Biochemist: This site on a YCII-related domain-containing protein from Burkholderiales is mostly helical, with greasy side chains lying beside charged ones. How does a nanobody cover the first kind while satisfying the second?

The target sequence is MRATGPTPPEAEAITAHFGYLQRLVGMGAVLMSGRTSALDERAFGLTLLRADTEAQALALMQADPVVARGVMRGELHPFRVELWSAQSPEEEL

The starting nanobody is QVQLQESGGGLVQAGGSLRLSCAVSGITYGINAMYWYRQAPGKQRELVAIITRAGATLYADSAKGRFTISRDNTKNTVYLQMDNLKPEDTAVYYCNADYRGKDYWGQGTQVTVSS

Backbone model:
Amino acid sequence: MRATGPTPPEAEAITAHFGYLQRLVGMGAVLMSGRTSALDERAFGLTLLRADTEAQALALMQADPVVARGVMRGELHPFRVELWSAQSPEEEL
Amino acid sequence: QVQLQESGGGLVQAGGSLRLSCAVSGITYGINAMYWYRQAPGKQRELVAIITRAGATLYADSAKGRFTISRDNTKNTVYLQMDNLKPEDTAVYYCNADYRGKDYWGQGTQVTVSS
Repeated sequence: MRATGPTPPEAEAITAHFGYLQRLVGMGAVLMSGRTSALDERAFGLTLLRADTEAQALALMQADPVVARGVMRGELHPFRVELWSAQSPEEEL
Repeated sequence: QVQLQESGGGLVQAGGSLRLSCAVSGITYGINAMYWYRQAPGKQRELVAIITRAGATLYADSAKGRFTISRDNTKNTVYLQMDNLKPEDTAVYYCNADYRGKDYWGQGTQVTVSS
């Protein structure tokens, strides 16, 4: 996605992306999702997925509209949460 | 243009089974994910199951082990197989899809589970 903003197909994918992730949050498969504040090619998102297998995690990432339509490149990294705050991010803000 | 049509609801005794269908028409691109929701009287609509185009599935805790979502991409149809039904499963069931950034909903199909 470029500094001049998304094309119409990219905007459609981004809208669908938020809806997709909201659903996965509601189902307990996404524990957090966010993005960096950059507006250029350094921008990226982070999503913490909980899945039964690596194959399921990969399939869920690949079904994300921004990944499926090539708006963003997805990378899957096995990750173990070592520390988790009891304080919600919204409570800090 | 985009239409979702549910079918397969009805009256069933507890412990019984039903298979819901959702046919999608009016699309020219594939849909990445399809959803089943339900709404019981006096309650908020709740998400029951998700299936992606590649076949990955997710279920609400209330549905795990009893419901199975599946998809036939050649017919643009999604199914919800509901086994071991309980009175608590009584609700209107809706299929839902995001297509090109917009949400589309079927009209719903009533499922009634008697004790």

Structural biologist: Every structure and binding outcome here is computed, not measured. Numbering runs sequentially along each chain, without antibody conventions.

Biochemist: Take T57H, in CDR2. Is it worth keeping for predicted binding?

Structural biologist: Not especially; predicted binding barely changes, so Thr57 stays. Threonine and histidine both hydrogen-bond to target Gln56 through their backbone, which probably explains the indifference.

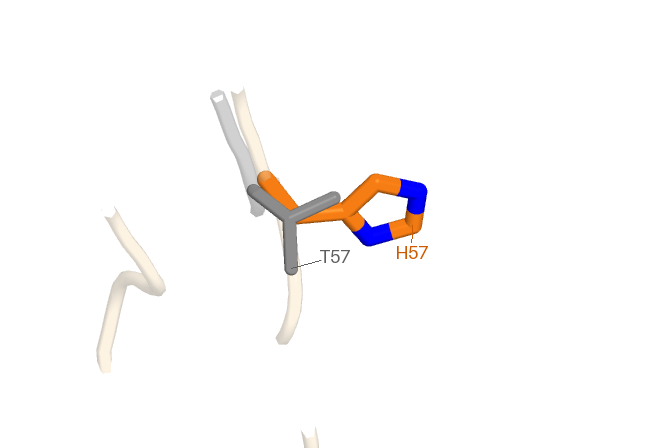
Close-up of T57H, with no target residue near enough to draw; close-ups show old side chains gray, new ones orange and target residues blue. Each close-up shows one of several predicted models, with close polar atoms joined by dashes; the description keeps to bonds found in a majority of the models.

Biochemist: With Y35R in CDR1 and T52V in CDR2, is the complex more or less stable?

Structural biologist: About equally stable in the model, so neither is kept. Arg35 lies against target Arg23 as tyrosine does, but brings like charges together, and the binder's Tyr37 and Asn96 lose their hydrogen bonds to that arginine. Val52 adds target Ala59 to threonine's contact with Ala63. Gains and losses may cancel.

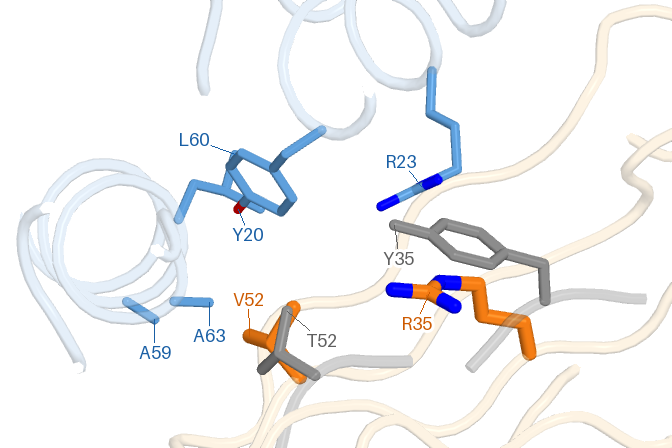
Y35R and T52V, with target Tyr20, Arg23, Ala59, Leu60 and Ala63.

Biochemist: Does I50W, in CDR2, bind more tightly than the best design so far?

Structural biologist: No; predicted binding is far weaker. Ile50 rests against target Arg23 and Met27, whereas the tryptophan candidate finds no reliable docking arrangement. The large ring probably doesn't fit.

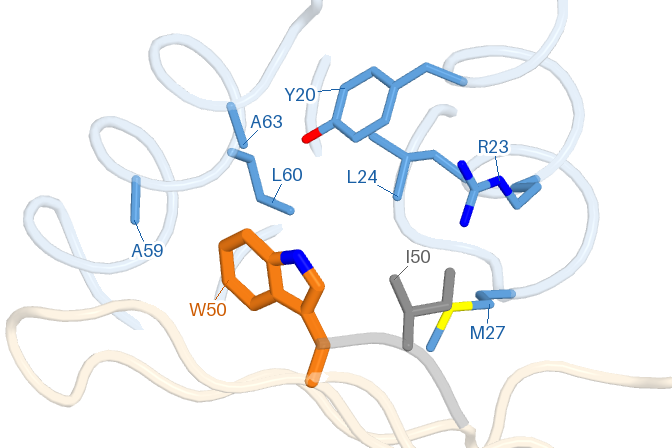
I50W, with target residues including Arg23, Leu24 and Met27.

Biochemist: Would L58V, also in CDR2, lose grip on the target?

Structural biologist: No, its modelled grip stays the same, and leucine remains. Leu58 touches target Leu24, Ala29 and Leu60. The shorter valine keeps Ala29 and trades the two leucines for Met27, apparently an adequate hydrophobic exchange.

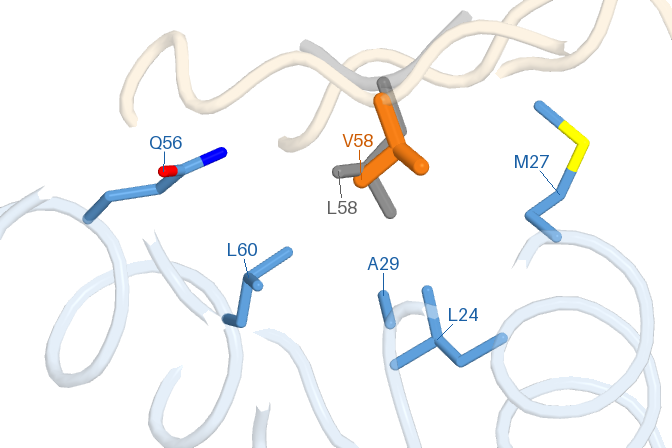
L58V, with target Leu24, Met27, Ala29, Gln56 and Leu60.

Biochemist: Is the CDR2 candidate R53S a poorer binder?

Structural biologist: No, it is predicted to be better, and becomes the best design so far. Neither residue holds a steady target contact, though binder Leu58 gains one with target Met27. Shedding a positive charge might suit a site bearing arginines, but that is conjecture.

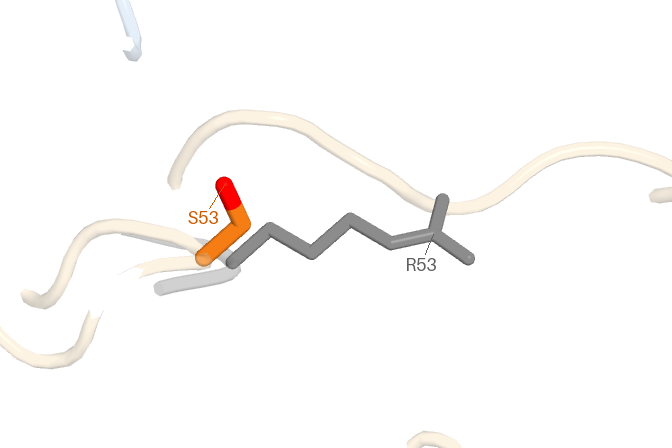
R53S, with no target residue close enough to draw.

Biochemist: Imagine changing only Y35P. How would affinity compare?

Structural biologist: Predicted affinity is far lower. Tyr35 lies against target Arg23; with proline, the complex cannot be modelled with confidence. Proline offers little reach and may distort the binder's strand.

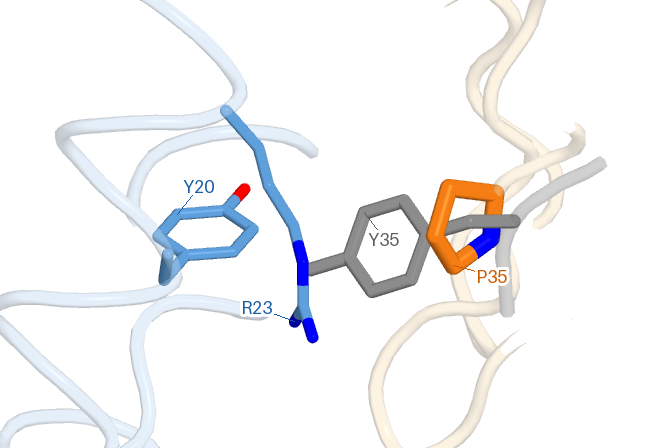
Y35P, with target Tyr20 and Arg23.

Biochemist: Is G30S, in CDR1, worth adopting?

Structural biologist: Not especially; computed binding hardly moves, so glycine stays. Neither residue engages the target consistently, leaving the added hydroxyl no obvious partner there.

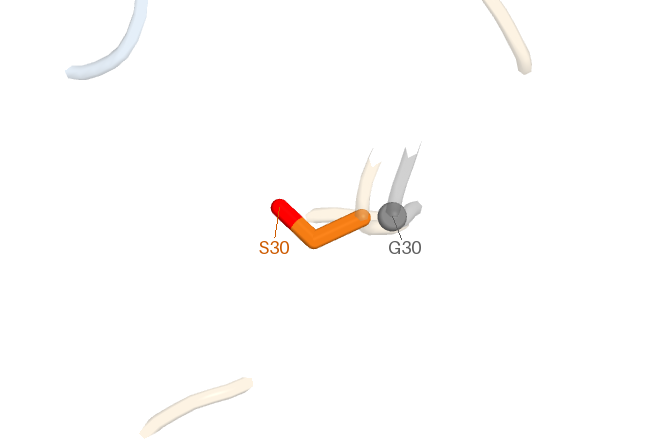
G30S, with no target residue within drawing range.

Biochemist: What do Y29D in CDR1 and A54G in CDR2 do to the complex's stability?

Structural biologist: It is predicted to be more stable, and both edits carry forward. Binder position 29 has no lasting target contact before or after, and glycine gives up Ala54's faint brush with target Ala59. The contacts don't explain the gain, and neither edit can be credited alone.

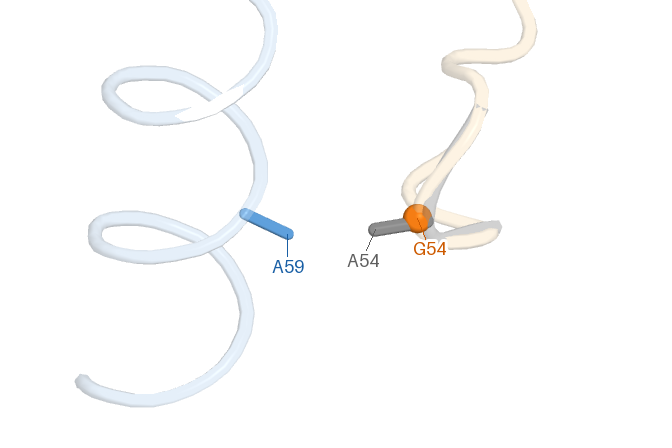
A54G, with target Ala59.

Biochemist: Does Y35T bind more tightly than that design?

Structural biologist: No; binding is expected to be much weaker, and no dependable complex emerges. Threonine keeps a hydroxyl but is probably too short to replace the ring against target Arg23.

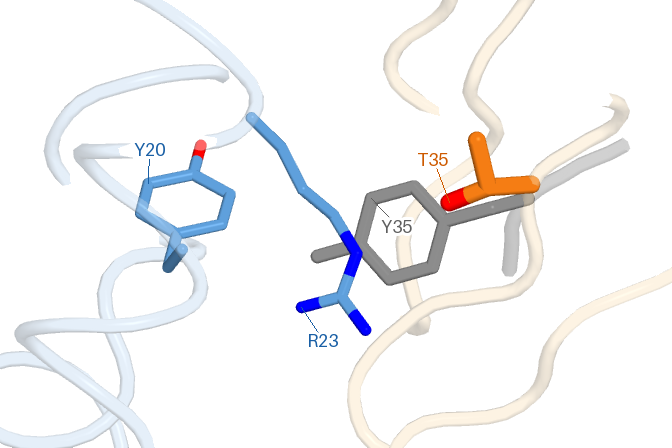
Y35T, with target Tyr20 and Arg23.

Biochemist: Would S53I loosen the grip?

Structural biologist: No, the predicted grip holds level, and Ser53 stays. Isoleucine makes no steady target contact either, which suggests the earlier gain reflects losing arginine more than acquiring serine.

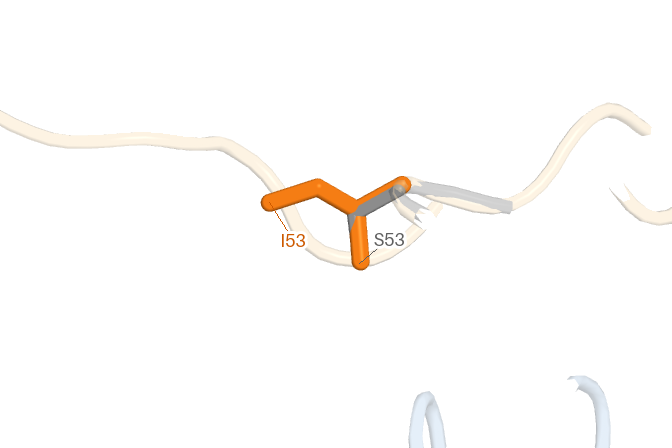
S53I, with no target residue near enough to show.

Biochemist: Is a candidate with A33F in CDR1 and L58S a poorer binder?

Structural biologist: Yes, far poorer by prediction, with no convincing placement on the target. Binder Ala33 touches target Tyr20, and Leu58 covers target Ala29 and Leu60. Phenylalanine may crowd the first spot, or serine leave the second bare; the pair cannot tell us which.

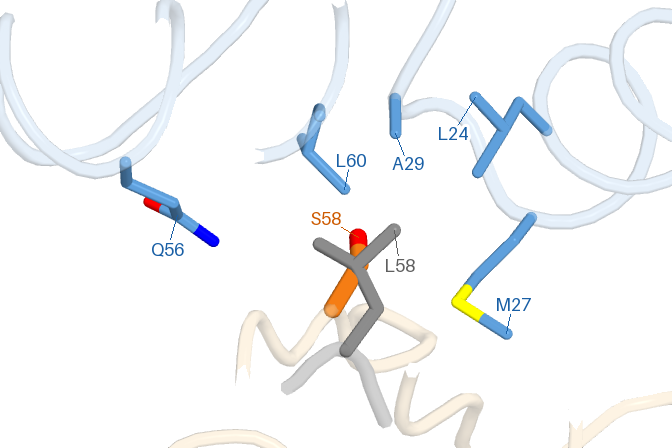
L58S, with target Leu24, Met27, Ala29, Gln56 and Leu60.

Biochemist: Suppose the only differences are A56L in CDR2 and N96D in CDR3. How does affinity compare?

Structural biologist: It is computed to be far lower. Asp96 turns a hydrogen bond with target Arg23 into a salt bridge, and Leu56 adds target Ala59 to alanine's Leu60 contact. But binder Ala33 leaves Tyr20, Ile50 leaves Arg23, and Thr57 loses its bond to Gln56. Local gains seem to unsettle the wider fit.

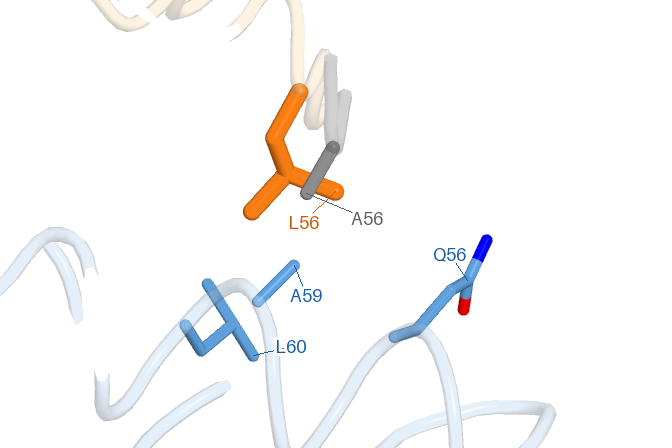
A56L, with target Gln56, Ala59 and Leu60.

Biochemist: Would Y35G be worth keeping?

Structural biologist: No, predicted binding declines sharply, and the docking becomes uncertain. Glycine removes the side chain that meets target Arg23. Proline, threonine and glycine all fare badly while the arginine-bearing pair holds level, so reach probably matters here.

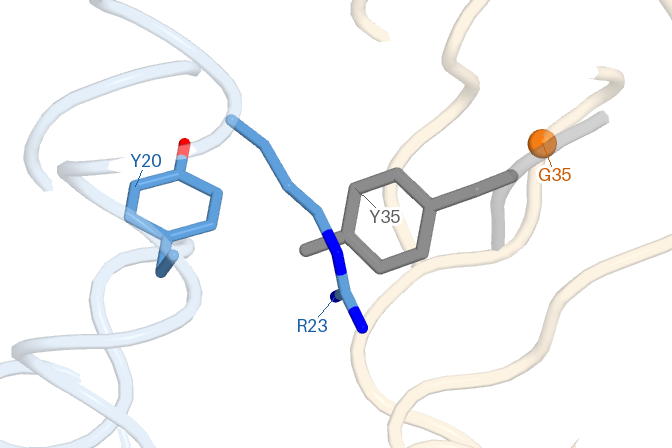
Y35G, with target Tyr20 and Arg23.

Biochemist: With D98E in CDR3, is the complex more or less stable?

Structural biologist: More stable in the prediction, making this the best design so far. Glutamate keeps aspartate's contact with target Ala16 and adds a salt bridge to Arg69, plausibly because one extra methylene brings the charge within reach. Binder Leu58 also regains target Leu24, while Ala33 loses Tyr20.

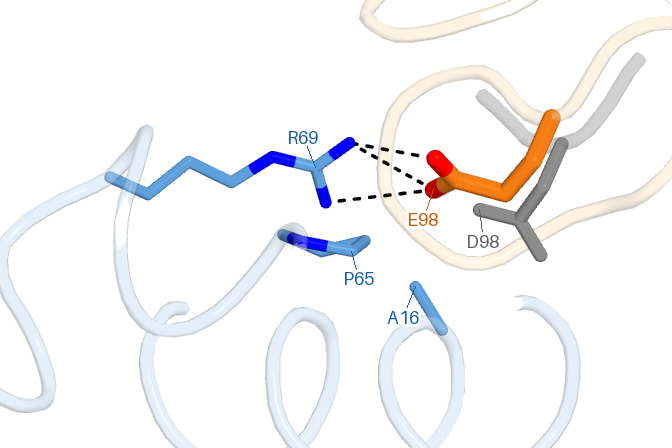
D98E, with target Ala16, Pro65 and Arg69.

Biochemist: Do T52F and E98D together tighten binding?

Structural biologist: No; modelled binding is far weaker, with no trustworthy arrangement. Reverting to aspartate probably forfeits the bridge to target Arg69, and phenylalanine may be too bulky where Thr52 meets target Ala63. Earlier designs dock with Asp98, so I suspect the ring, but it isn't tested alone.

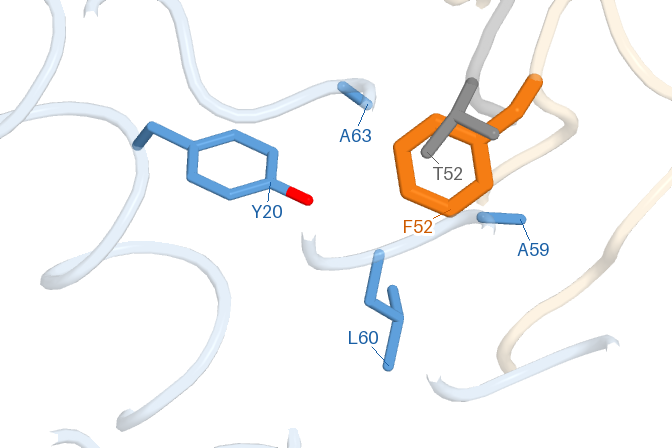
T52F, with target Tyr20, Ala59, Leu60 and Ala63.

Biochemist: On this newer background, would G30S lose grip?

Structural biologist: No, the expected grip is unchanged, and glycine again stays. Position 30 still makes no steady target contact, although binder Ala33 recovers target Tyr20.

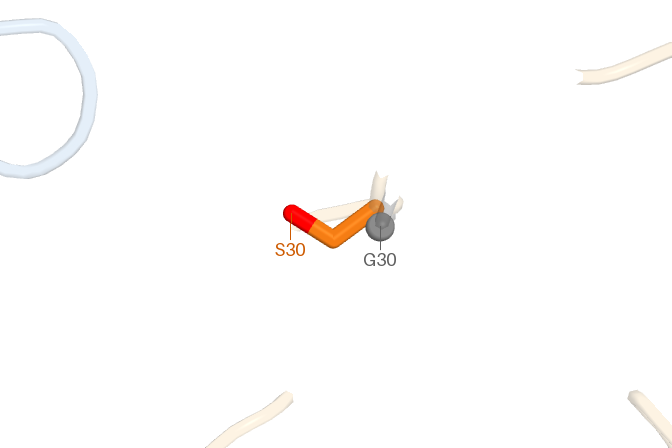
G30S, with no target residue close enough to appear.

Biochemist: Is N32F, in CDR1, a poorer binder?

Structural biologist: Yes, predicted to be much poorer. Asn32 hydrogen-bonds to the backbone of target Ala63. Phenylalanine's ring cannot make that bond and finds no stable contact instead, so a small polar anchor appears valuable here.

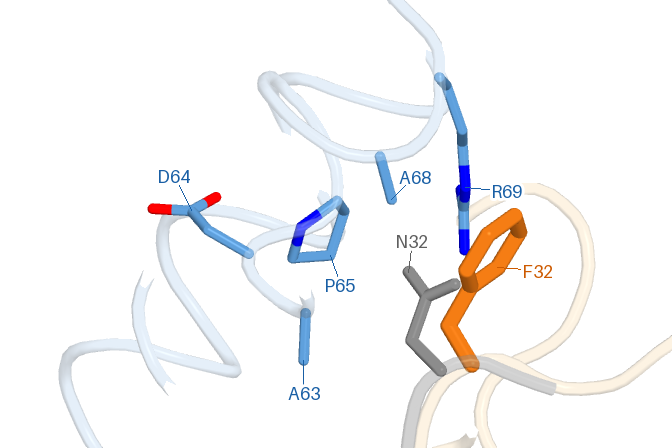
N32F, with target Ala63, Asp64, Pro65, Ala68 and Arg69.

Biochemist: Imagine A56L on its own. How would affinity compare?

Structural biologist: Predicted affinity is lower. Leucine adds target Gln56 to alanine's contacts with Ala59 and Leu60, and binder Asn32 gains a hydrogen bond to Arg69. Yet Thr57 again loses its backbone bond, Ile50 leaves Arg23, and Leu58 leaves Leu24. The bulk probably props CDR2 away from the target.

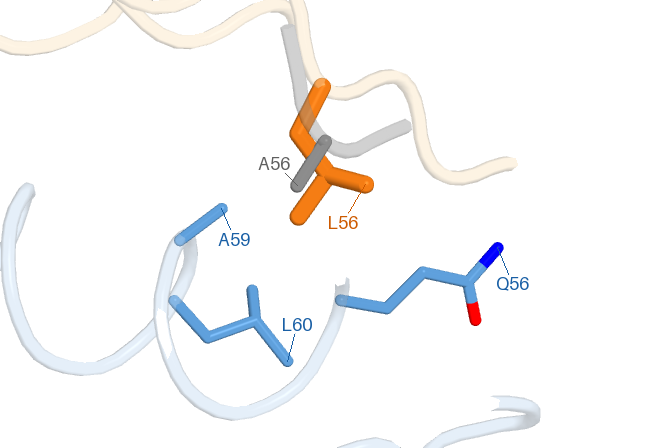
A56L, with target Gln56, Ala59 and Leu60.

Biochemist: Are L58I and the CDR3 edit D103Q worth keeping together?

Structural biologist: No, computed binding declines. Ile58 retains target Met27, Ala29 and Leu60 but misses Leu24, and neutral Gln103 reduces a salt bridge with target Arg23 to a hydrogen bond. Valine's tolerance at 58 hints that the lost charge matters more, though neither edit is isolated.

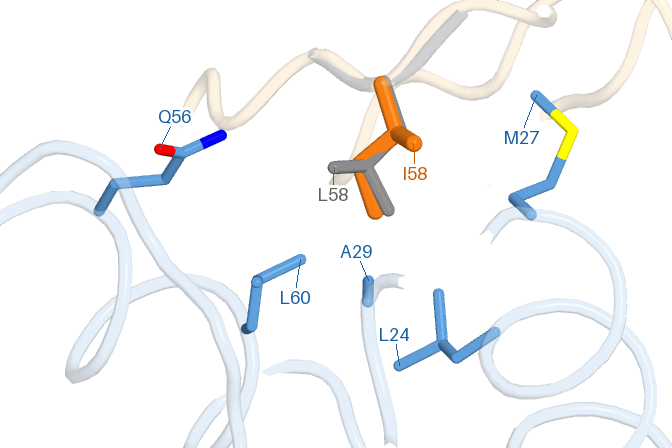
L58I, with target Leu24, Met27, Ala29, Gln56 and Leu60.

Biochemist: Which design comes out best overall?

Structural biologist: The one carrying Y29D, R53S, A54G and D98E. It is predicted to bind far better than the start, with moderate confidence in its interface.

Its sequence is QVQLQESGGGLVQAGGSLRLSCAVSGITDGINAMYWYRQAPGKQRELVAIITSGGATLYADSAKGRFTISRDNTKNTVYLQMDNLKPEDTAVYYCNAEYRGKDYWGQGTQVTVSS

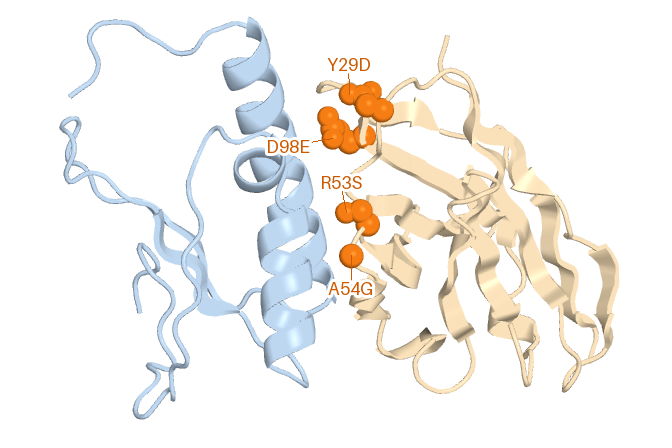
The final complex, with the target pale blue, the binder pale orange and side chains that differ from the start as orange spheres.

Biochemist: So what does this target want from a binder?

Structural biologist: The predictions favor surrounding target Arg23 with the binder's long Tyr35, hydrogen bonds from Tyr37 and Asn96, and an acid at 103. A second acid, Glu98, should be long enough to reach target Arg69. Aliphatic Leu47 and Ile50 cover target Arg23 and Met27, while Leu58 spans Leu24, Met27, Ala29 and Leu60.

Along the target helix from Gln56 to Ala63, they favor compact binder residues: alanine at 56, threonine or perhaps valine at 52, Asn32 for its hydrogen bond, and an undisturbed backbone at 57. They disfavor short side chains at 35, arginine at 53, and added bulk at 32, 50, 56 and probably 52.